# Designing a minibinder for a Streptomyces tetracycline repressor-like domain

The site on this target, a tetracycline repressor-like C-terminal domain-containing protein from Streptomyces, is mostly helical and largely nonpolar. Small alanines lie among bulkier methionines, leucines and aromatic rings, so a binder must cover an uneven hydrophobic surface while accommodating several charged side chains.

Target sequence: MEDTRLAFERATEGAEGSEQALYAMAGAYARLRSAHPETLLMQMQGYALVAATEAQGDDRIGKLVRAGWTRLWETVRLPLGADADEATAFLAHGMLINTLTVIGLPADCREAGR

Starting binder sequence: SLKEKIKKMEKRLLEVYKKYGPPGPPYTKEEAALIAALIKKLIELGIAFKEGDEEAADKIVDEILEITEKLS

Modelled complex:
């Protein structure tokens, strides 16, 4: 998660406005996903572990994961004009793309065909 | 068709991720159980696709749609 956060920070350093920032972060995420596809499944399994432990009343792992998500969310929100809803939407789309990649449905090719 | 079901699943997953994604408070017991089940079914769907088992994939997508409805 820290590698993703750093990639977004680097990608947005030269961005002029929120549209360039969004494009830059989407490109950085696509490159990370292509370079380390094994990490995507591990992230999903980690999120499943958080949900399972919280269902049993144990929030220790959830606290750590949410702290990492909060740092990532802040990193995304700032270049998007500090808009909380845009940051949430961007990360939700990223989670969807990650999910589709893991199950064999690459979302980054949807508009360009497959 | 399976393609149409997958498109519906994609829309449902996005809404779930917006509602229950980061940052947020800890889940309730019921929410946490449904989210855990959802992720498990998504991993199982990936396995069915790798095996070329379209019947299993179709059934798993139906189960995913049911879970997302409960999370709505």
């Amino acid at each position: 998660m820290e590698d993703t956060r750093l990639a977004f920070e680097r990608a947005t350093e030269g961005a002029e406005g929120s549209e360039q920032a969004l494009y830059a972060m989407a490109g950085a995420y696509a490159r990370l996903r292509s370079a380390h596809p094994e990490t995507l499944l591990m992230q999903m399994q980690g999120y499943a572990l958080v949900a399972a432990t919280e269902a049993q009343g144990d929030d220790r792992i959830g606290k750590l994961v949410r702290a990492g998500w909060t740092r990532l969310w802040e990193t995304v929100r700032l270049p998007l004009g500090a808009d909380a809803d845009e940051a949430t939407a961007f990360l939700a789309h990223g989670m969807l793309i990650n999910t589709l990649t893991v199950i064999g449905l690459p979302a980054d090719c949807r508009e360009a065909g497959r | 068709s399976l393609k149409e079901k997958i498109k519906k699943m994609e829309k449902r997953l996005l809404e779930v991720y917006k509602k229950y994604g980061p940052p947020g408070p800890p889940y309730t017991k019921e929410e946490a159980a449904l989210i855990a089940a959802l992720i498990k079914k998504l991993i199982e769907l990936g396995i069915a696709f790798k095996e070329g088992d379209e019947e299993a994939a179709d059934k798993i997508v139906d189960e995913i749609l049911e879970i997302t409805e409960k999370l709505s």

The 72-residue binder meets the target with two helices and their connecting loop. All structures and outcomes here are computed predictions, not measurements, and real binding may differ. Every change is in the binder, and each mutant is compared with the parent, the best design so far.

## Lysine in place of Pro23, aspartate in place of Lys29

This mutant is predicted to bind more weakly, and the starting design stays. In the parent's loop, Pro23 rests on target Trp73 and Lys29 on target Ala55. The mutant cannot be placed reliably, so it is only an inference that the fit of proline against an aromatic ring is missed.

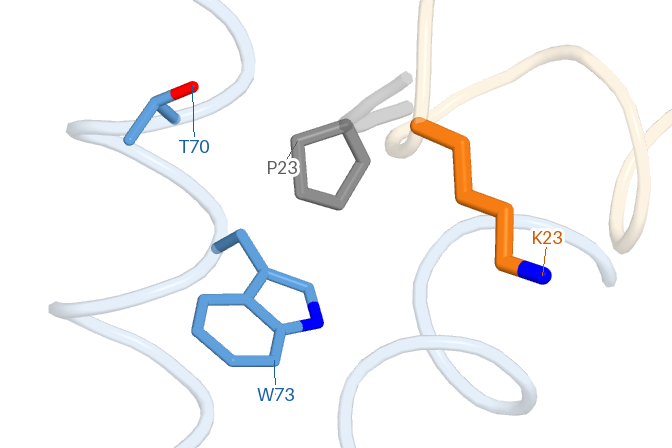
Lysine in place of Pro23 near target Thr70 and Trp73, with the old side chain gray, the new one orange and target residues blue. Only one of the repeated predictions is pictured each time, with dashes for its possible hydrogen bonds; a bond that most other predictions lack is treated as absent in the text.

## Proline in place of Ala33, valine in place of Leu42

The predicted effect is positive, and both changes in helix 2 carry forward. Leu42 touches target Met44 and Thr99, whereas the shorter valine reaches only Met44. Position 33 grazes target Ala55 before and after. In the loop, Tyr27 gains target Ala51 while Lys29 leaves Ala55. The binder may settle differently, but neither change can be credited alone.

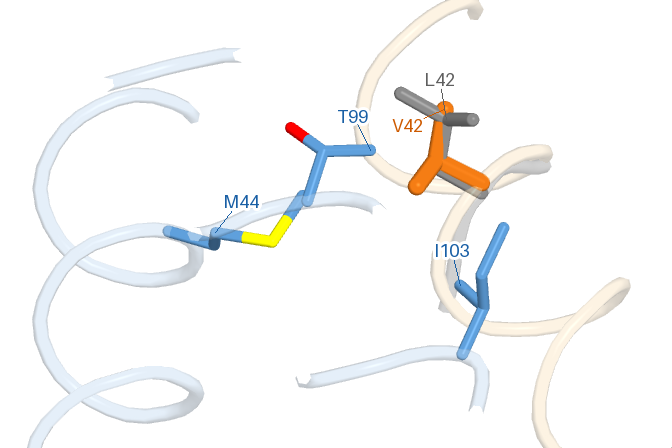
Valine in place of Leu42, with target Met44, Thr99 and Ile103.

## Leucine in place of Tyr17, valine in place of Lys18, phenylalanine in place of Val42

By the score, this mutant is far inferior, and it is dropped. On helix 1, Leu17 keeps tyrosine's packing against target Ala92, Met95 and Leu96 but has no hydroxyl to bond with Thr99. Val18 gives up lysine's packing on target Ala89 and Ala92. Phe42 adds target Thr99 and Ile103, apparently without compensating.

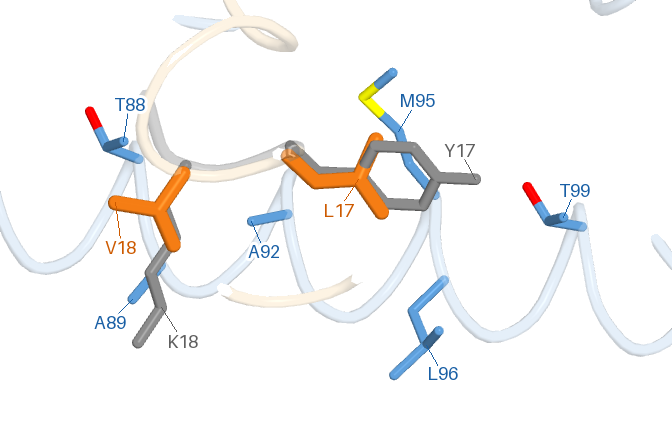
Leucine in place of Tyr17 and valine in place of Lys18, near target Ala89, Ala92, Met95 and Thr99.

## Isoleucine in place of Gly46, glutamate in place of Phe49

Much weaker binding is predicted, so the parent stands. Its Gly46 lies just within reach of target Ile103, and Phe49 covers Ile103 and Leu105. No dependable complex emerges for the mutant. Crowding at position 46 or a charge against this nonpolar patch could be responsible.

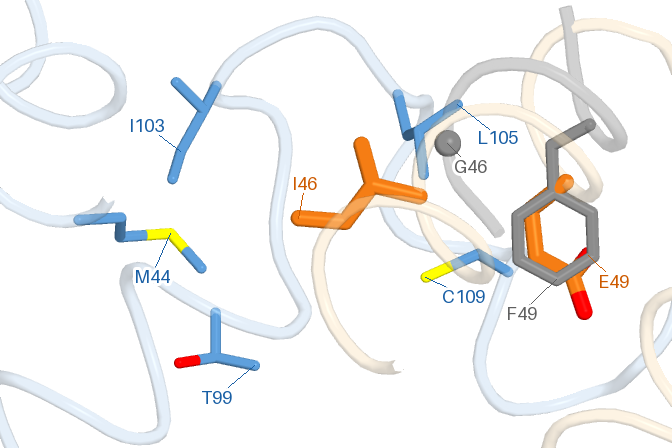
Isoleucine in place of Gly46 and glutamate in place of Phe49, near target Ile103 and Leu105.

## Tyrosine in place of Pro26, tryptophan in place of Val42

The predicted effect is strongly negative, and neither change is kept. Tyr26 leans on target Arg66, which proline only brushes, and Trp42 adds target Thr99. However, the loop's backbone loses hydrogen bonds to target Arg66 and Glu54, and binder Ile39 leaves target Met44. The larger rings may displace their neighbors.

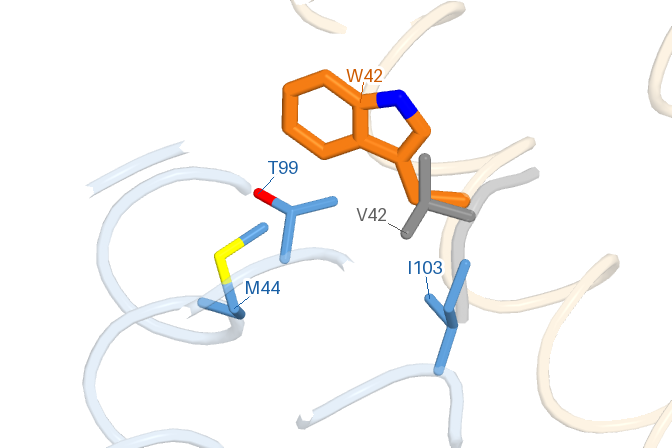
Tryptophan in place of Val42, with target Met44, Thr99 and Ile103.

## Valine in place of Pro25, glutamate in place of Tyr27, leucine in place of Ala36

This mutant is predicted to bind far more weakly and is set aside. Leu36 spreads from target Ala51 onto Ala48 and Ala52, but loop positions 25 and 27 disengage, losing their backbone hydrogen bonds to target Arg66 and Glu54. Wider packing by helix 2 seems a poor trade for loop attachment.

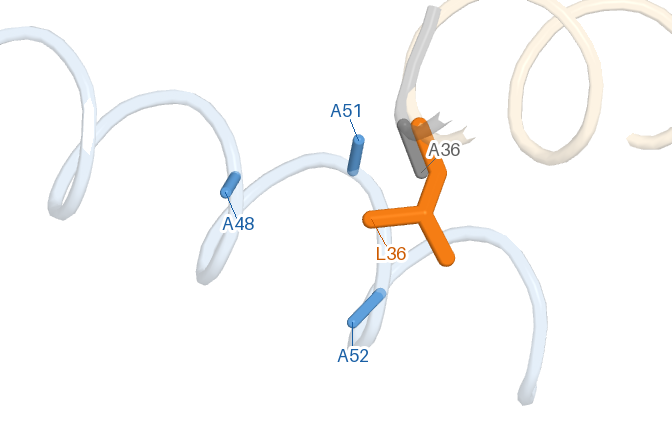
Leucine in place of Ala36, with target Ala48, Ala51 and Ala52.

## Threonine in place of Lys18, glutamate in place of Gly24

The pair is much inferior by the score, leaving the parent unchanged. Lys18 lies across target Ala89 and Ala92, while Gly24 skims target Arg66. The mutant's placement is uncertain. Threonine lacks lysine's long hydrocarbon stem, and glutamate may resist a loop shape that glycine permits.

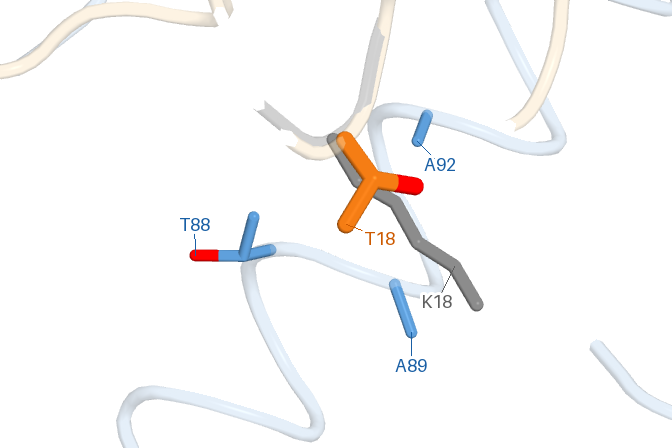
Threonine in place of Lys18, with target Thr88, Ala89 and Ala92.

## Glutamate in place of Lys3, phenylalanine in place of Ile39, arginine in place of Leu45

This mutant is predicted to bind more tightly and becomes the parent. Phe39 meets target Met44, Tyr47 and Ala48 as isoleucine does, perhaps covering them more fully. Arg45 packs against target Ile103, which leucine only grazes, and hydrogen-bonds to its backbone. Position 3 makes no lasting contact either way. Binder Ile6 and Met9 also gain target Leu105 and Ile103, respectively. The benefit cannot be assigned to one change.

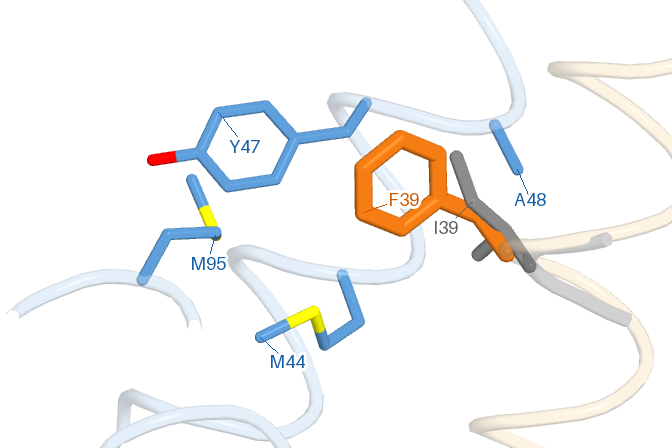
Phenylalanine in place of Ile39, with target Met44, Tyr47, Ala48 and Met95.

## Phenylalanine in place of Tyr27, leucine in place of Arg45, leucine in place of Phe49

The combination is superior by the score and carries forward. Phe27 retains packing on target Ala51 and the backbone bond to Glu54, so neither requires tyrosine's hydroxyl. The restored Leu45 rests on target Ile103 without arginine's hydrogen bond, and position 49 shifts from target Ile103 and Gly104 to Leu105. Elsewhere, binder Gly21 gains a backbone bond to target Trp69, and binder Pro23 reaches target Thr70, suggesting that the loop reseats.

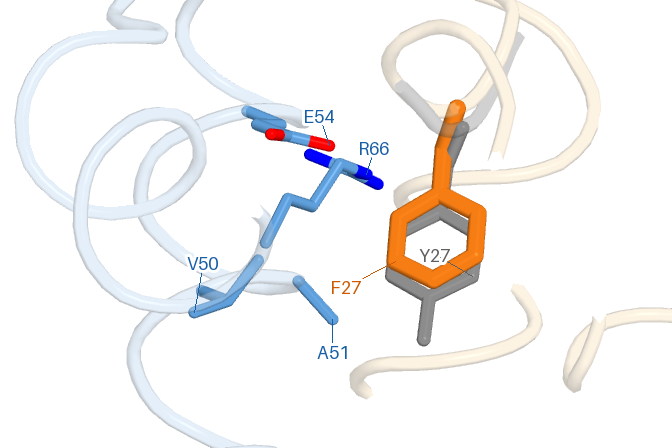
Phenylalanine in place of Tyr27, with target Val50, Ala51, Glu54 and Arg66.

## Phenylalanine in place of Gly21, tryptophan in place of Pro26, valine in place of Ala36

A large negative effect is predicted, and the parent stays. Phe21 reaches target Tyr47 and Met95, and Trp26 lies against target Val50, Val65, Arg66 and Trp69. Val36 keeps alanine's partners. Yet the backbone bonds to target Trp69 and Glu54 disappear, which may outweigh the added packing.

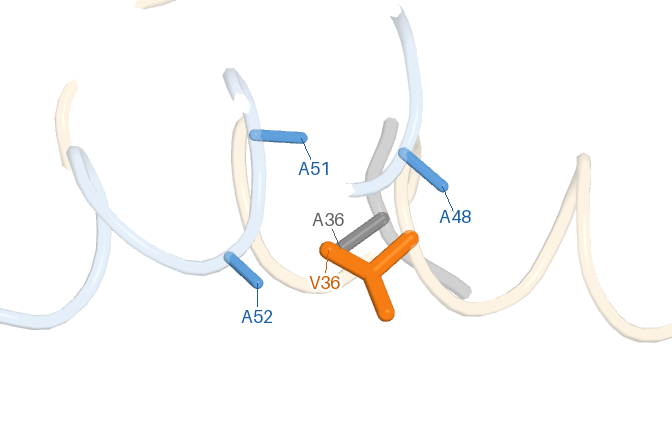
Valine in place of Ala36, with target Ala48, Ala51 and Ala52.

## Glutamine in place of Lys18, histidine in place of Phe27

Predicted binding is far weaker, and both changes are discarded. Gln18 keeps target Ala92 but loses Ala89, and binder Gly21 no longer bonds to target Trp69. His27 preserves phenylalanine's contacts, though its polar ring may suit target Ala51 less well. These modest differences do not fully explain so large a drop.

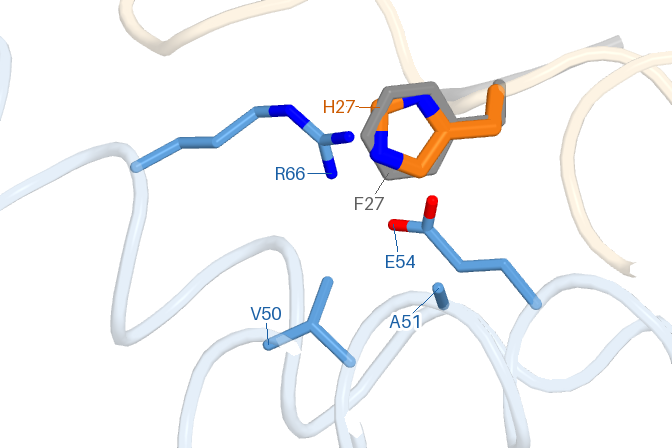
Histidine in place of Phe27, with target Val50, Ala51, Glu54 and Arg66.

## Methionine in place of Pro33, valine in place of Ile35, isoleucine in place of Phe39

This mutant is inferior by the score and is not retained. Positions 33 and 35 keep their partners, and Ile39 adds target Met44. However, binder Phe27 loses target Ala51, and binder Ala36 loses target Ala52, hinting at a looser fit along these alanines.

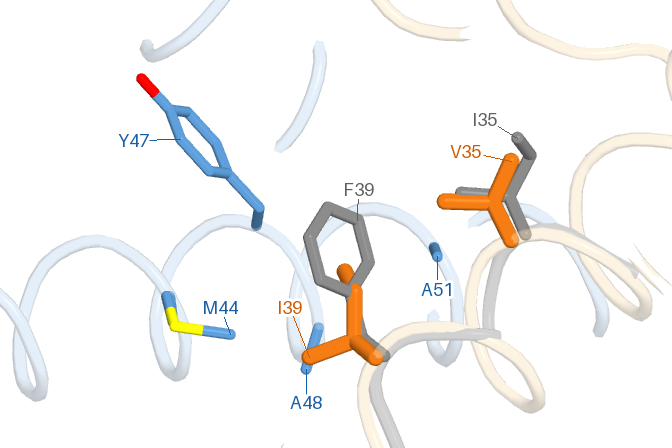
Isoleucine in place of Phe39 and valine in place of Ile35, with target Met44, Tyr47, Ala48 and Ala51.

## Tyrosine in place of Ile6, isoleucine in place of Leu14

The predicted effect is sharply negative, so the parent remains. Tyr6 still touches target Leu105, and Ile14 adds target Leu96 to Ala92 and His93. Local contacts offer little explanation. The altered shapes may shift helix 1, since its Gly21 loses the bond to target Trp69.

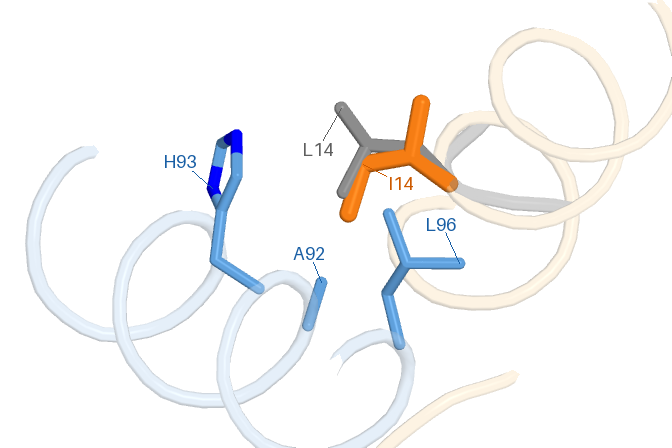
Isoleucine in place of Leu14, with target Ala92, His93 and Leu96.

## Glutamate in place of Leu13, leucine in place of Ala32

This mutant is expected to bind much more weakly and is dropped. In the parent, Leu13 meets target Leu96, and Ala32 sits against target Glu54 and Ala55. The mutant has no trustworthy binding arrangement. Burying a carboxylate against leucine and overfilling alanine's space are both plausible costs.

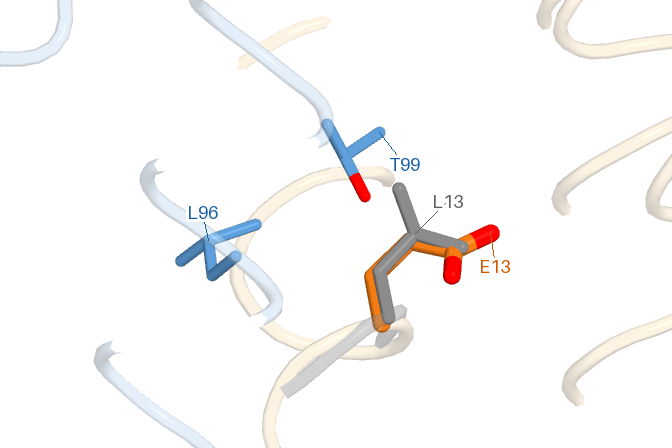
Glutamate in place of Leu13, overlaid on the parent's pose, with target Leu96 and Thr99.

## Alanine in place of Glu10, lysine in place of Leu14, arginine in place of Phe39

By the score the mutant is far inferior, and nothing carries forward. Ala10 and Arg39 keep their predecessors' partners. Lys14 trades target Ala92 for Leu96 and bonds to the backbone of target Gly113, while binder Leu13, Lys18 and Gly21 lose contacts. Stripping water from the new charges against largely nonpolar surfaces is probably costly.

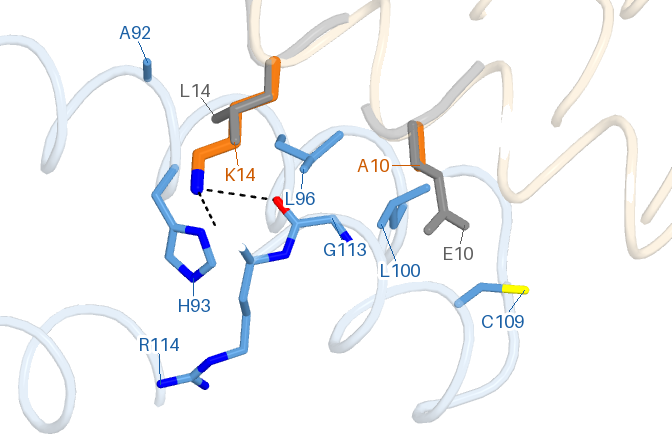
Lysine in place of Leu14 and alanine in place of Glu10, near target His93, Leu96, Leu100 and Gly113.

## Valine in place of Pro23, asparagine in place of Phe27

Far weaker binding is predicted, and the parent is kept. Val23 retains target Trp73 but exchanges Thr70 for Trp69, which loses its bond to binder Gly21. Asn27 adds a hydrogen bond to target Glu54 but leaves Ala51. A polar bond that competes with water may be worth less than the ring's packing.

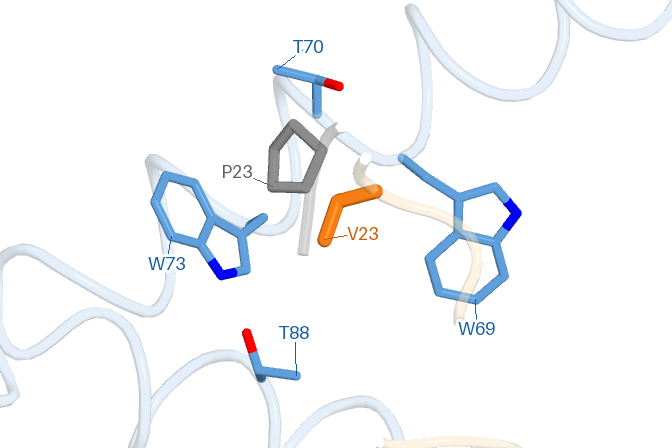
Valine in place of Pro23, with target Trp69, Thr70, Trp73 and Thr88.

## Valine in place of Ala32, proline in place of Leu49

These changes have a strongly negative predicted effect and are discarded. The parent's Ala32 touches target Glu54 and Ala55, and its Leu49 touches target Leu105. The mutant's position is unresolved, but valine could crowd one end of helix 2, and proline, lacking an amide hydrogen, could distort the other.

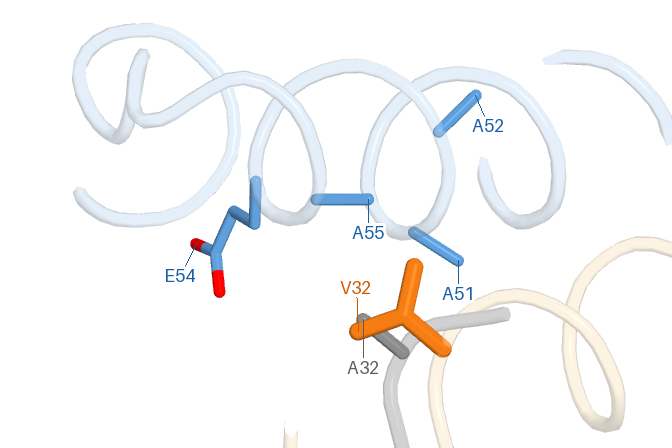
Valine in place of Ala32, with target Ala51, Ala52, Glu54 and Ala55.

## Serine in place of Leu14, serine in place of Pro22

The mutant is much inferior by the score and is set aside. Leu14 normally covers target Ala92 and His93, and Pro22 rests on target Thr88. Without a reliable complex, lost hydrophobic surface and a floppier loop are only possible explanations.

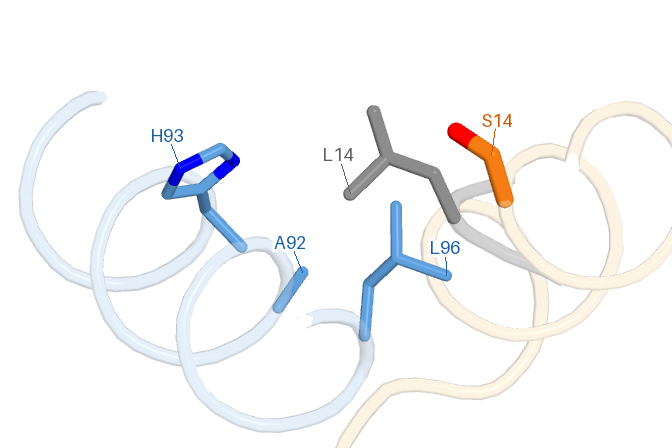
Serine in place of Leu14, with target Ala92, His93 and Leu96.

## Tyrosine in place of Phe27, tyrosine in place of Ala32, leucine in place of Ala36

This mutant is predicted to bind far more weakly, so the parent stands. Tyr32 gains hydrogen bonds to target Glu54 and Arg66, and Leu36 keeps target Ala51 and Ala52. However, Tyr27 disengages and binder Gly21 loses target Trp69. Because earlier parents accommodate Tyr27, bulk at positions 32 and 36 is the likelier cause.

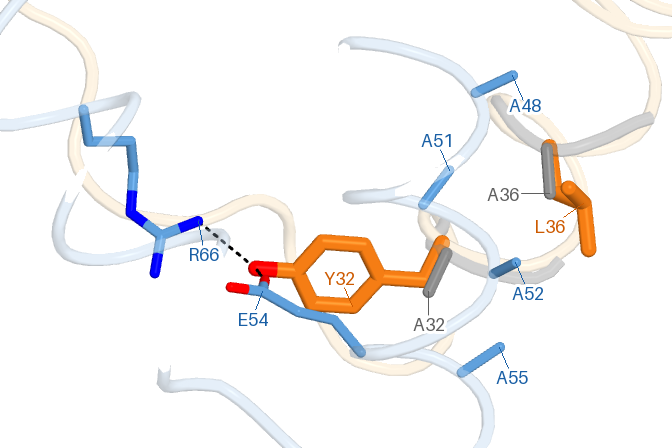
Tyrosine in place of Ala32 and leucine in place of Ala36, near target Ala51, Ala52, Glu54 and Arg66.

## What the target wants from a binder

The best design is the parent formed with phenylalanine in place of Tyr27 and leucines in place of Arg45 and Phe49. It differs from the start by Glu3, Phe27, Pro33, Phe39, Val42 and Leu49, is far superior to it by the score, and has a confidently predicted interface.

Final binder sequence: SLEEKIKKMEKRLLEVYKKYGPPGPPFTKEEAPLIAALFKKVIELGIALKEGDEEAADKIVDEILEITEKLS

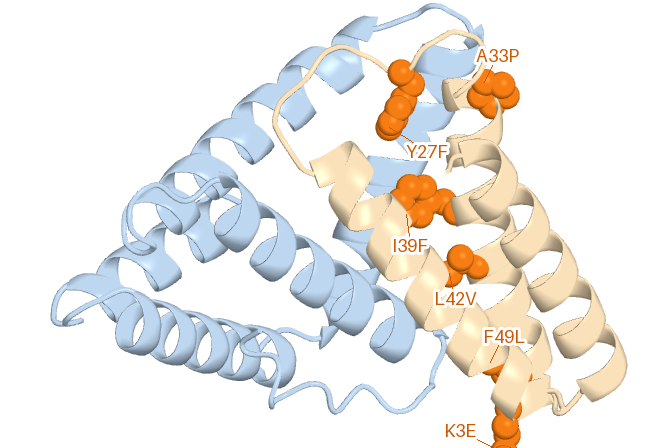
The final complex, with the target pale blue, the binder pale orange and side chains that differ from the start as orange spheres.

Every mutant combines changes, so preferences at single positions are inferences. On helix 1, the predictions favor nonpolar Leu13 and Leu14 against target Ala92, His93 and Leu96, Tyr17 with its hydrogen bond to target Thr99, and the long stem of Lys18 over target Ala89. Around the loop, they favor keeping the glycines and prolines, a phenyl ring at position 27 against target Ala51, and backbone bonds to target Trp69 and Glu54.

On helix 2, they favor small Ala32 and Ala36 against the target's alanine-rich helix, aromatic Phe39 over target Tyr47 and Ala48, compact Val42 at target Met44, and leucines at positions 45 and 49 against target Ile103 and Leu105. They disfavor charges at positions 13, 14, 39 and 49, bulk at 32, 36 and 42, and extra contacts gained at the expense of the loop's backbone hydrogen bonds.